User: The target is an antitoxin Xre-like helix-turn-helix domain-containing protein from Alteromonadaceae.

Target sequence: MTRHDRTVEQPEQFDTAQVAKTSLKVFFNICDKWGLNTDEALRLMGEPSRDTFTKWKQGGATKLTQDQLARVSITLGVYKALRLLFPTTEQAHGWINKPSTHFGGKPAREYFCIGNLTNMLDLRKYLDSVIHSN

Starting nanobody, numbered sequentially along the chain: QVQLQESGGGLVQAGGSLRLSCVASGRIFDLFIWVWFRQAPGKERKFVAAILINVTDYAESVKGRFTISRDNAKNTVHLQMNSLKPEDTAVYYCHSLNLNIGEYYWGKGTQVTVSS

Here is the predicted structure of the unmutated complex.
């Protein structure tokens, strides 16, 4: 199985920049829908420099590291899980801010936005388990 | 083992419309970035449009004329191209990244020719 080899033959830098730009555009839209502040978004992305973060918001990203792509993937996965679990967009967008029994009566936002990968993955896995049990 | 296949290219008069499709064979997850690029003869490949989930982005030269959309049930992305100009003549390539596993895919391209 050689699925990996076909994608490597294209101009890598040009393709990588557009992927980064699109990924970050979605990430920032999700942050906005959840009401996250800049510090929270920085922590989710692994604490890039503020100069780098500013360039990303302006559409200037040229490449994301594997860690940064994973963080975008986890964040998008959480967002998609919530959209599947709730009948309205208002409920889906608001859930991360509401008290949660699973998180000791505190919002999942608090746990997720610590920004270490373990917490981020734990939230994603928790939501996946809720979807599966439904 | 995802493979992308474009269709819908052809010859069209200026001012006309074409609808390109790109079908992915294999399993597509929701975290799939879809991108259209185009390459005119002797020129570098250029960005046209992208979609991830419901977020879209467009090259300035095509804003208002082209619309990217996707149909998750059919593992397909579309590029609706209206008000076509001779400058839009190019081979159009479908490109994607599966964010779940970090794999990139390219289609073989479809020719669009816009005559004056």
């Amino acid at each position: 199985m050689t699925r990996h080899d076909r994608t490597v033959e294209q101009p890598e830098q040009f393709d990588t920049a557009q992927v980064a730009k699109t990924s970050l555009k979605v990430f920032f839209n999700i942050c906005d829908k959840w009401g996250l502040n800049t510090d929270e978004a920085l922590r989710l992305m692994g604490e890039p420099s503020r100069d780098t973060f500013t360039k990303w918001k302006q559409g200037g990203a040229t490449k994301l590291t594997q860690d940064q792509l994973a963080r975008v993937s986890i964040t998008l996965g959480v967002y998609k899980a919530l959209r599947l679990l709730f009948p309205t967009t208002e409920q889906a967008h608001g859930w991360i801010n509401k008290p949660s029994t699973h998180f000791g009566g505190k919002p999942a936002r608090e746990y997720f936005c610590i920004g270490n990968l373990t917490n981020m993955l734990d939230l994603r896995k928790y939501l996946d388990s809720v979807i599966h049990s439904n | 083992q995802v493979q992308l296949q474009e269709s819908g290219g052809g010859l069209v008069q200026a001012g006309g419309s074409l609808r390109l499709s790109c079908v992915a064979s294999g399993r597509i997850f929701d975290l799939f970035i879809w991108v259209w690029f185009r390459q005119a003869p002797g020129k570098e490949r250029k960005f046209v449009a992208a979609i991830l989930i419901n977020v879209t982005d467009y090259a300035e030269s095509v804003k208002g004329r082209f619309t990217i959309s996707r149909d998750n049930a059919k593992n397909t992305v579309h590029l609706q191209m209206n008000s076509l100009k001779p400058e839009d003549t190019a081979v159009y390539y479908c490109h994607s990244l599966n964010l779940n596993i970090g794999e990139y895919y390219w289609g073989k391209g479809t020719q669009v020719t816009v005559s004056s």

All structures and binding effects here are model predictions, not laboratory measurements.

What happens if the nanobody takes D30V and L31W together in CDR1?

Advisor: Predicted affinity decreases sharply. In the reference, the starting design, Asp30 forms a salt bridge with the target's Lys80 and Leu31 rests against its Leu76. The mutant has no reliable pose. Lost charge, added bulk or both could be responsible.

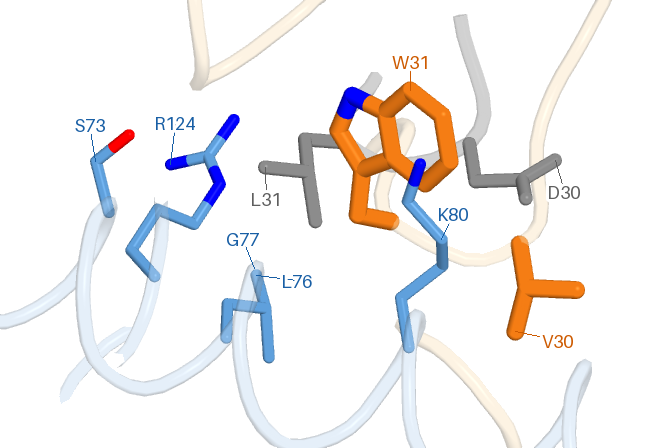
D30V and L31W near target Leu76 and Lys80, with old side chains gray, new ones orange and target residues blue. In every panel, a dashed line is a polar contact in that particular model; only those that persist from model to model count as bonds in the text.

User: What about E103K in CDR3?

Advisor: It is predicted to be neutral. Neither glutamate nor lysine keeps a lasting contact with the target, which probably explains why reversing the charge matters so little.

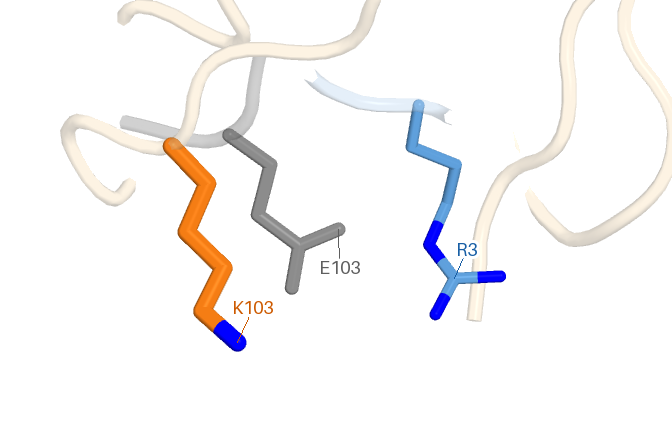
E103K with target Arg3.

User: And L52I in CDR2?

Advisor: This mutant underperforms in silico. Leu52 nestles against the target's Val26 and Leu76, while the isoleucine version cannot be placed with confidence. Isoleucine is similarly hydrophobic but branches nearer the backbone, so shape seems to matter here.

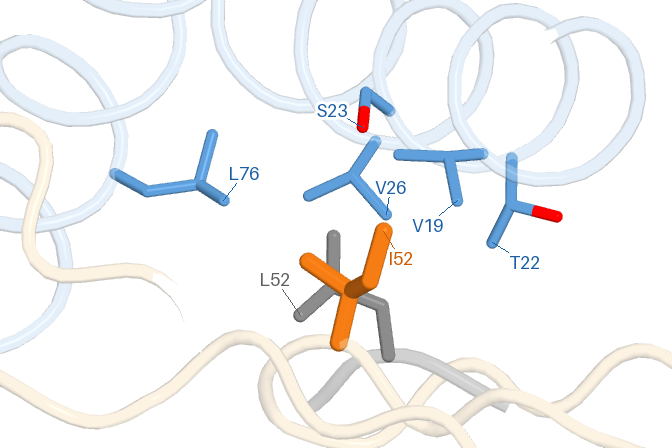
L52I with target Val26 and Leu76.

User: How do D57S in CDR2 and L97T in CDR3 fare together?

Advisor: Predicted affinity is essentially unchanged. Ser57 gives up the salt bridge to the target's Lys25 and only grazes that residue and Thr22. Thr97 meets target Val19, as leucine does. The bridge appears dispensable in this pairing, and the reference stays.

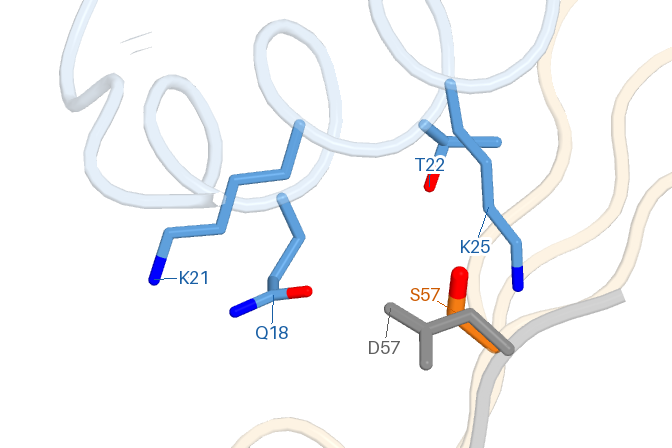
D57S with target Thr22 and Lys25.

User: What about D57W with Y104F in CDR3?

Advisor: This is expected to be a much weaker binder, and no dependable pose emerges. Tryptophan replaces the partner of target Lys25 with a large ring, while position 104, only brushing target Thr16 and Val19, loses a hydroxyl. Crowding at 57 is plausible, but neither change is isolated.

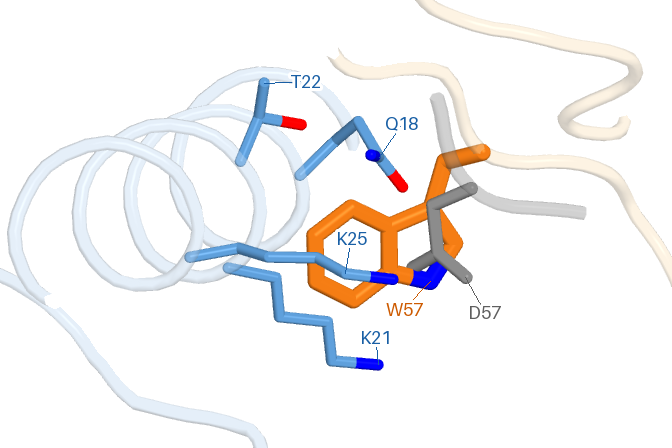
D57W with target Thr22 and Lys25.

User: What does L31E do?

Advisor: The change is predicted to be neutral. Glutamate trades leucine's contact with target Leu76 for salt bridges to Lys80 and Arg124, while the nanobody's Trp106 loses its hydrogen bond to target Asp15. Gains and losses may cancel, and Leu31 stays.

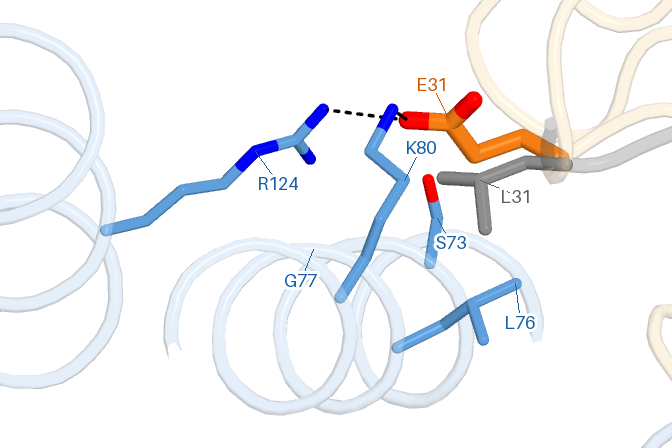
L31E with target Leu76, Lys80 and Arg124.

User: And F29D in CDR1?

Advisor: Predicted affinity increases, making this the new reference. Phe29 has no stable target contact, and aspartate only skims the target's Lys80. Elsewhere, the nanobody's Ala50 leaves target Thr22 and Trp106 loses its hydrogen bond to target Asp15. These contacts don't explain the gain, though negative charge near Lys80 may help.

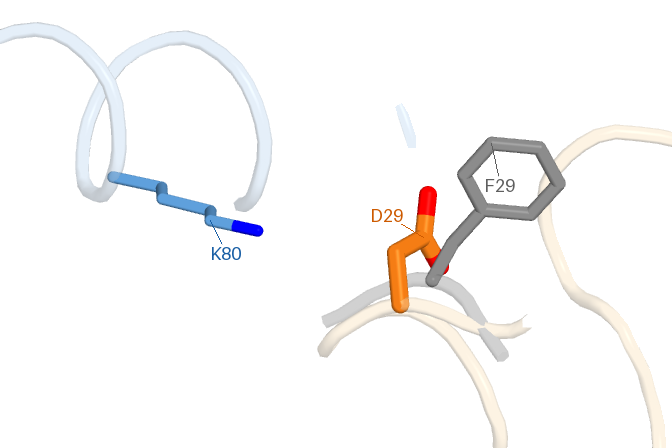
F29D with target Lys80.

User: What about I53D in CDR2?

Advisor: It is predicted to stabilize the complex and is carried forward. Aspartate keeps isoleucine's contact with target Leu76 and adds a salt bridge to Lys80, the likely source of the gain. The nanobody's Leu52 also reaches target Ser23, and its Asn100 hydrogen-bonds to target Ser73.

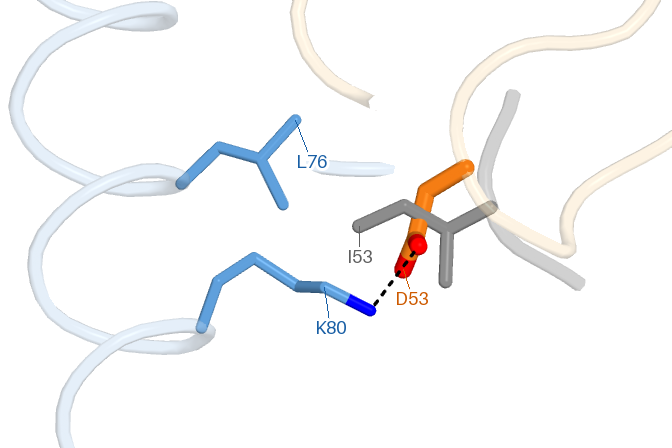
I53D with target Leu76 and Lys80.

User: How does D30N compare?

Advisor: It is expected to be a weaker binder than the reference. Asparagine still lies against the target's Lys80 but cannot form the salt bridge. Since the two side chains are nearly the same size, charge appears to be what counts.

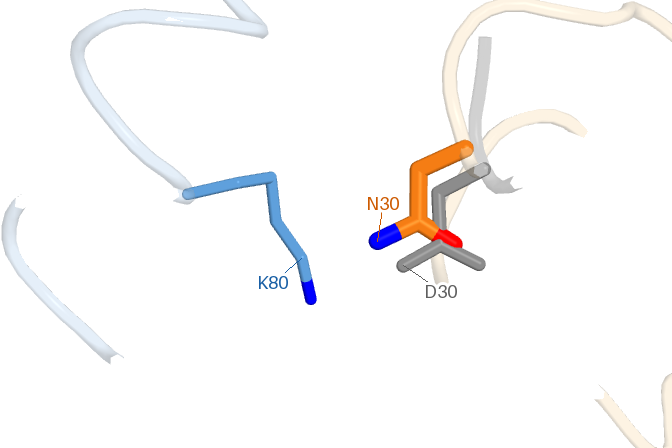
D30N with target Lys80.

User: What happens with I33K in CDR1?

Advisor: The change is predicted to be strongly deleterious. Ile33 sits against the target's Val19 and Thr22, whereas the mutant yields no trustworthy pose. Burying a charge against this largely nonpolar patch is probably costly.

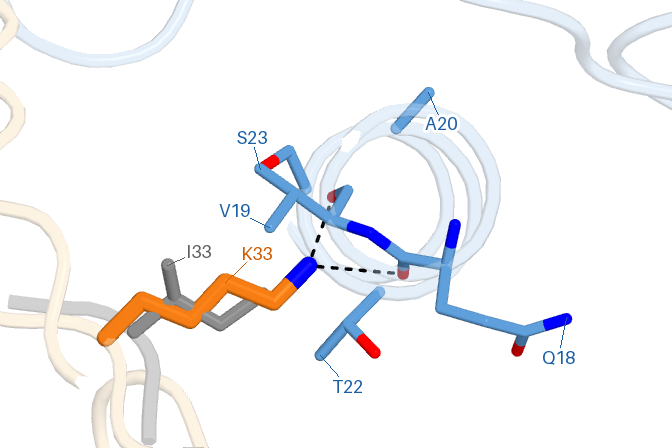
I33K with target Val19 and Thr22.

User: And L31Q with I33W?

Advisor: The pair underperforms badly in silico. The reference's contacts, Leu31 with target Leu76 and Ile33 with target Val19 and Thr22, give way to an uncertain pose. Position 31 tolerates glutamate, so tryptophan's bulk is the likelier cause, though that is an inference.

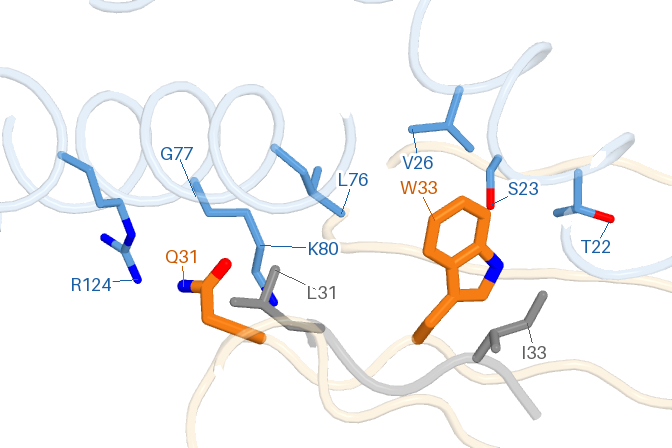
L31Q and I33W with target Thr22, Val26 and Leu76.

User: What about L99N in CDR3?

Advisor: It is predicted to destabilize the complex greatly. Leucine presses against the target's Leu69, but asparagine makes only glancing contact with Leu69, Ala70 and Ser73. The nanobody also loses Asp30's packing on target Lys80 and Asn100's hydrogen bond to target Ser73. A hydrophobic side chain here may help seat the loop.

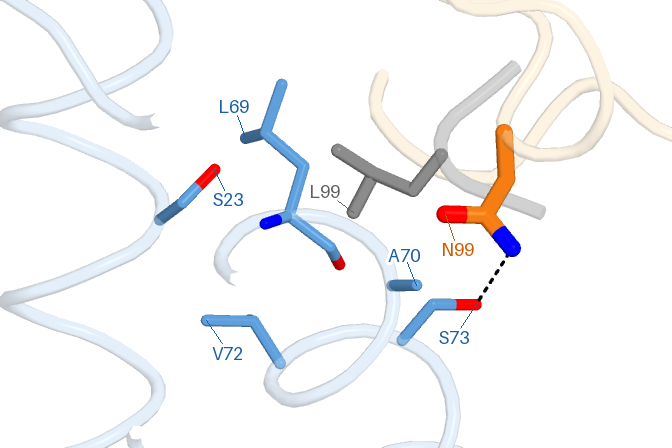
L99N with target Leu69, Ala70 and Ser73.

User: How do L31T and Y104H do together?

Advisor: This mutant outperforms the reference in silico and replaces it. Thr31 keeps the contact with target Leu76 and adds Ser73. Position 104 moves from target Arg3 to Pro11 and Phe14.

The pose shifts too: the nanobody's His95 and Trp106 meet target Phe14, and Asn100 swaps its hydrogen bond to target Ser73 for a backbone one with Gln66. Closer packing around Phe14 may help, but neither change can be credited alone.

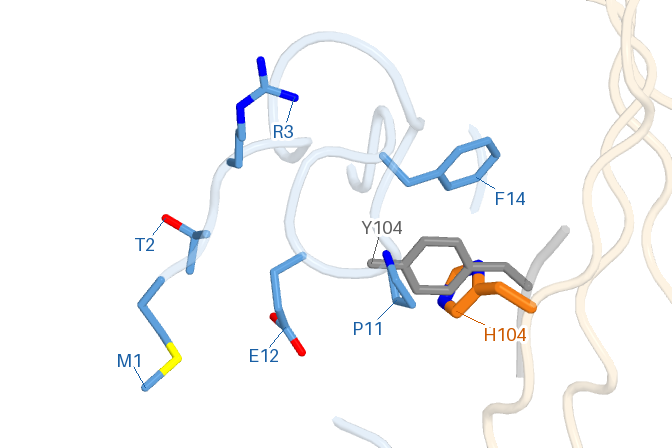
Y104H with target Arg3, Pro11 and Phe14.

User: And L97I in CDR3?

Advisor: It is predicted to be beneficial and joins the reference. In the shifted pose, Leu97 only brushes the target's Val19 and Leu69. Isoleucine settles against Phe14 and Val19, although the nanobody's Trp106 loses contact with target Phe14. Earlier branching seems to fit this hydrophobic surface better.

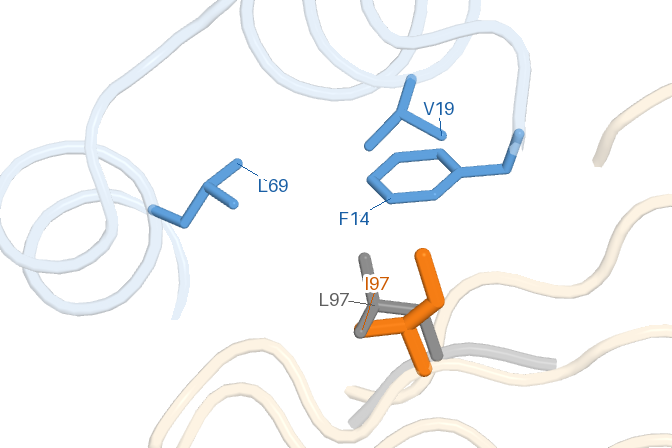
L97I with target Phe14, Val19 and Leu69.

User: What about L99H and I101L, both in CDR3?

Advisor: Predicted affinity decreases steeply. His99 hydrogen-bonds to target Ser23 and touches Leu69, but lacks Leu99's backbone hydrogen bond with target Gln66. Position 101 grazes Gln66 either way. Farther off, the nanobody's Asp57 loses its hold on target Thr22 and Lys25. The L99N result casts suspicion on histidine, without clearing I101L.

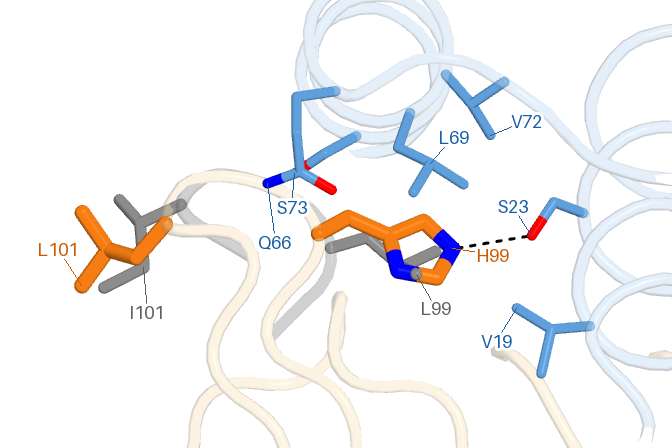
L99H and I101L with target Ser23, Gln66 and Leu69.

User: What does I33L do?

Advisor: It is predicted to be neutral, so Ile33 stays. Leucine covers the same target residues, Val19 and Thr22, suggesting that either medium-sized hydrophobic side chain fits.

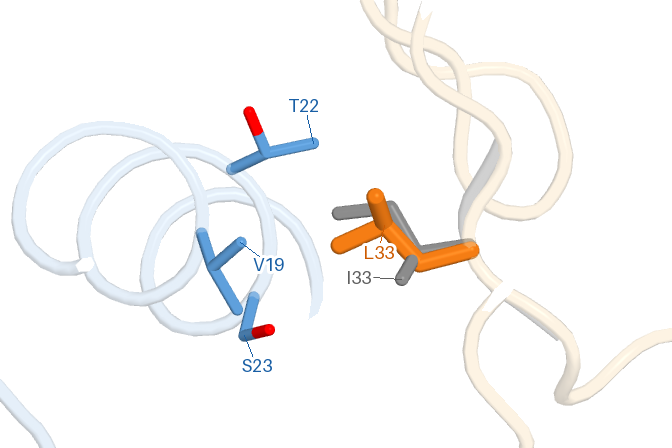
I33L with target Val19 and Thr22.

User: Which design is best overall, and what does this target want?

Advisor: The best carries F29D, L31T, I53D, L97I and Y104H. It has a confidently modelled interface and is expected to be a much stronger binder than the start.

Final sequence: QVQLQESGGGLVQAGGSLRLSCVASGRIDDTFIWVWFRQAPGKERKFVAAILDNVTDYAESVKGRFTISRDNAKNTVHLQMNSLKPEDTAVYYCHSINLNIGEHYWGKGTQVTVSS

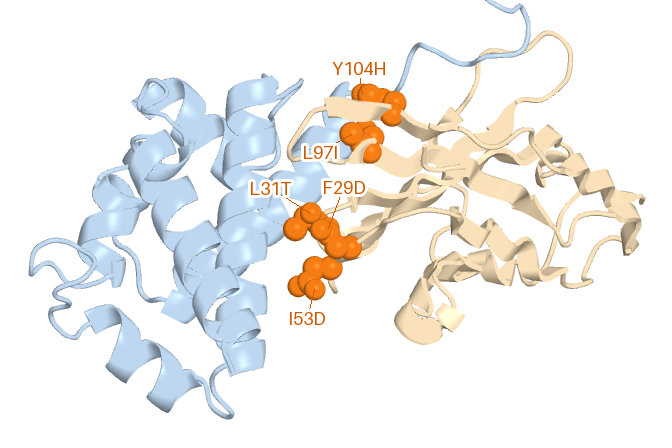
The final complex, with the target pale blue, the nanobody pale orange and side chains that differ from the start as orange spheres.

The predictions favor negative charge around the target's Lys80, with salt bridges from the nanobody's Asp30 and Asp53, and Asp29 nearby. Asp57 pairs with target Lys25, though serine is tolerated there alongside L97T.

They also favor well-fitted hydrophobic side chains along the target's helices: isoleucine or leucine at 33 against Val19 and Thr22, leucine at 52 against Val26 and Leu76, and leucine at 99 near Gln66 and Leu69. The target's loop residue Phe14 is met by the nanobody's Ile97, His95, His104 and framework Arg45. Thr31, against target Ser73 and Leu76, is supported only together with His104.

The predictions argue against removing the charge at 30, or placing lysine at 33, isoleucine at 52 or asparagine at 99. Tryptophan at 31, 33 or 57 and histidine at 99 also look risky, although each appears only alongside another change.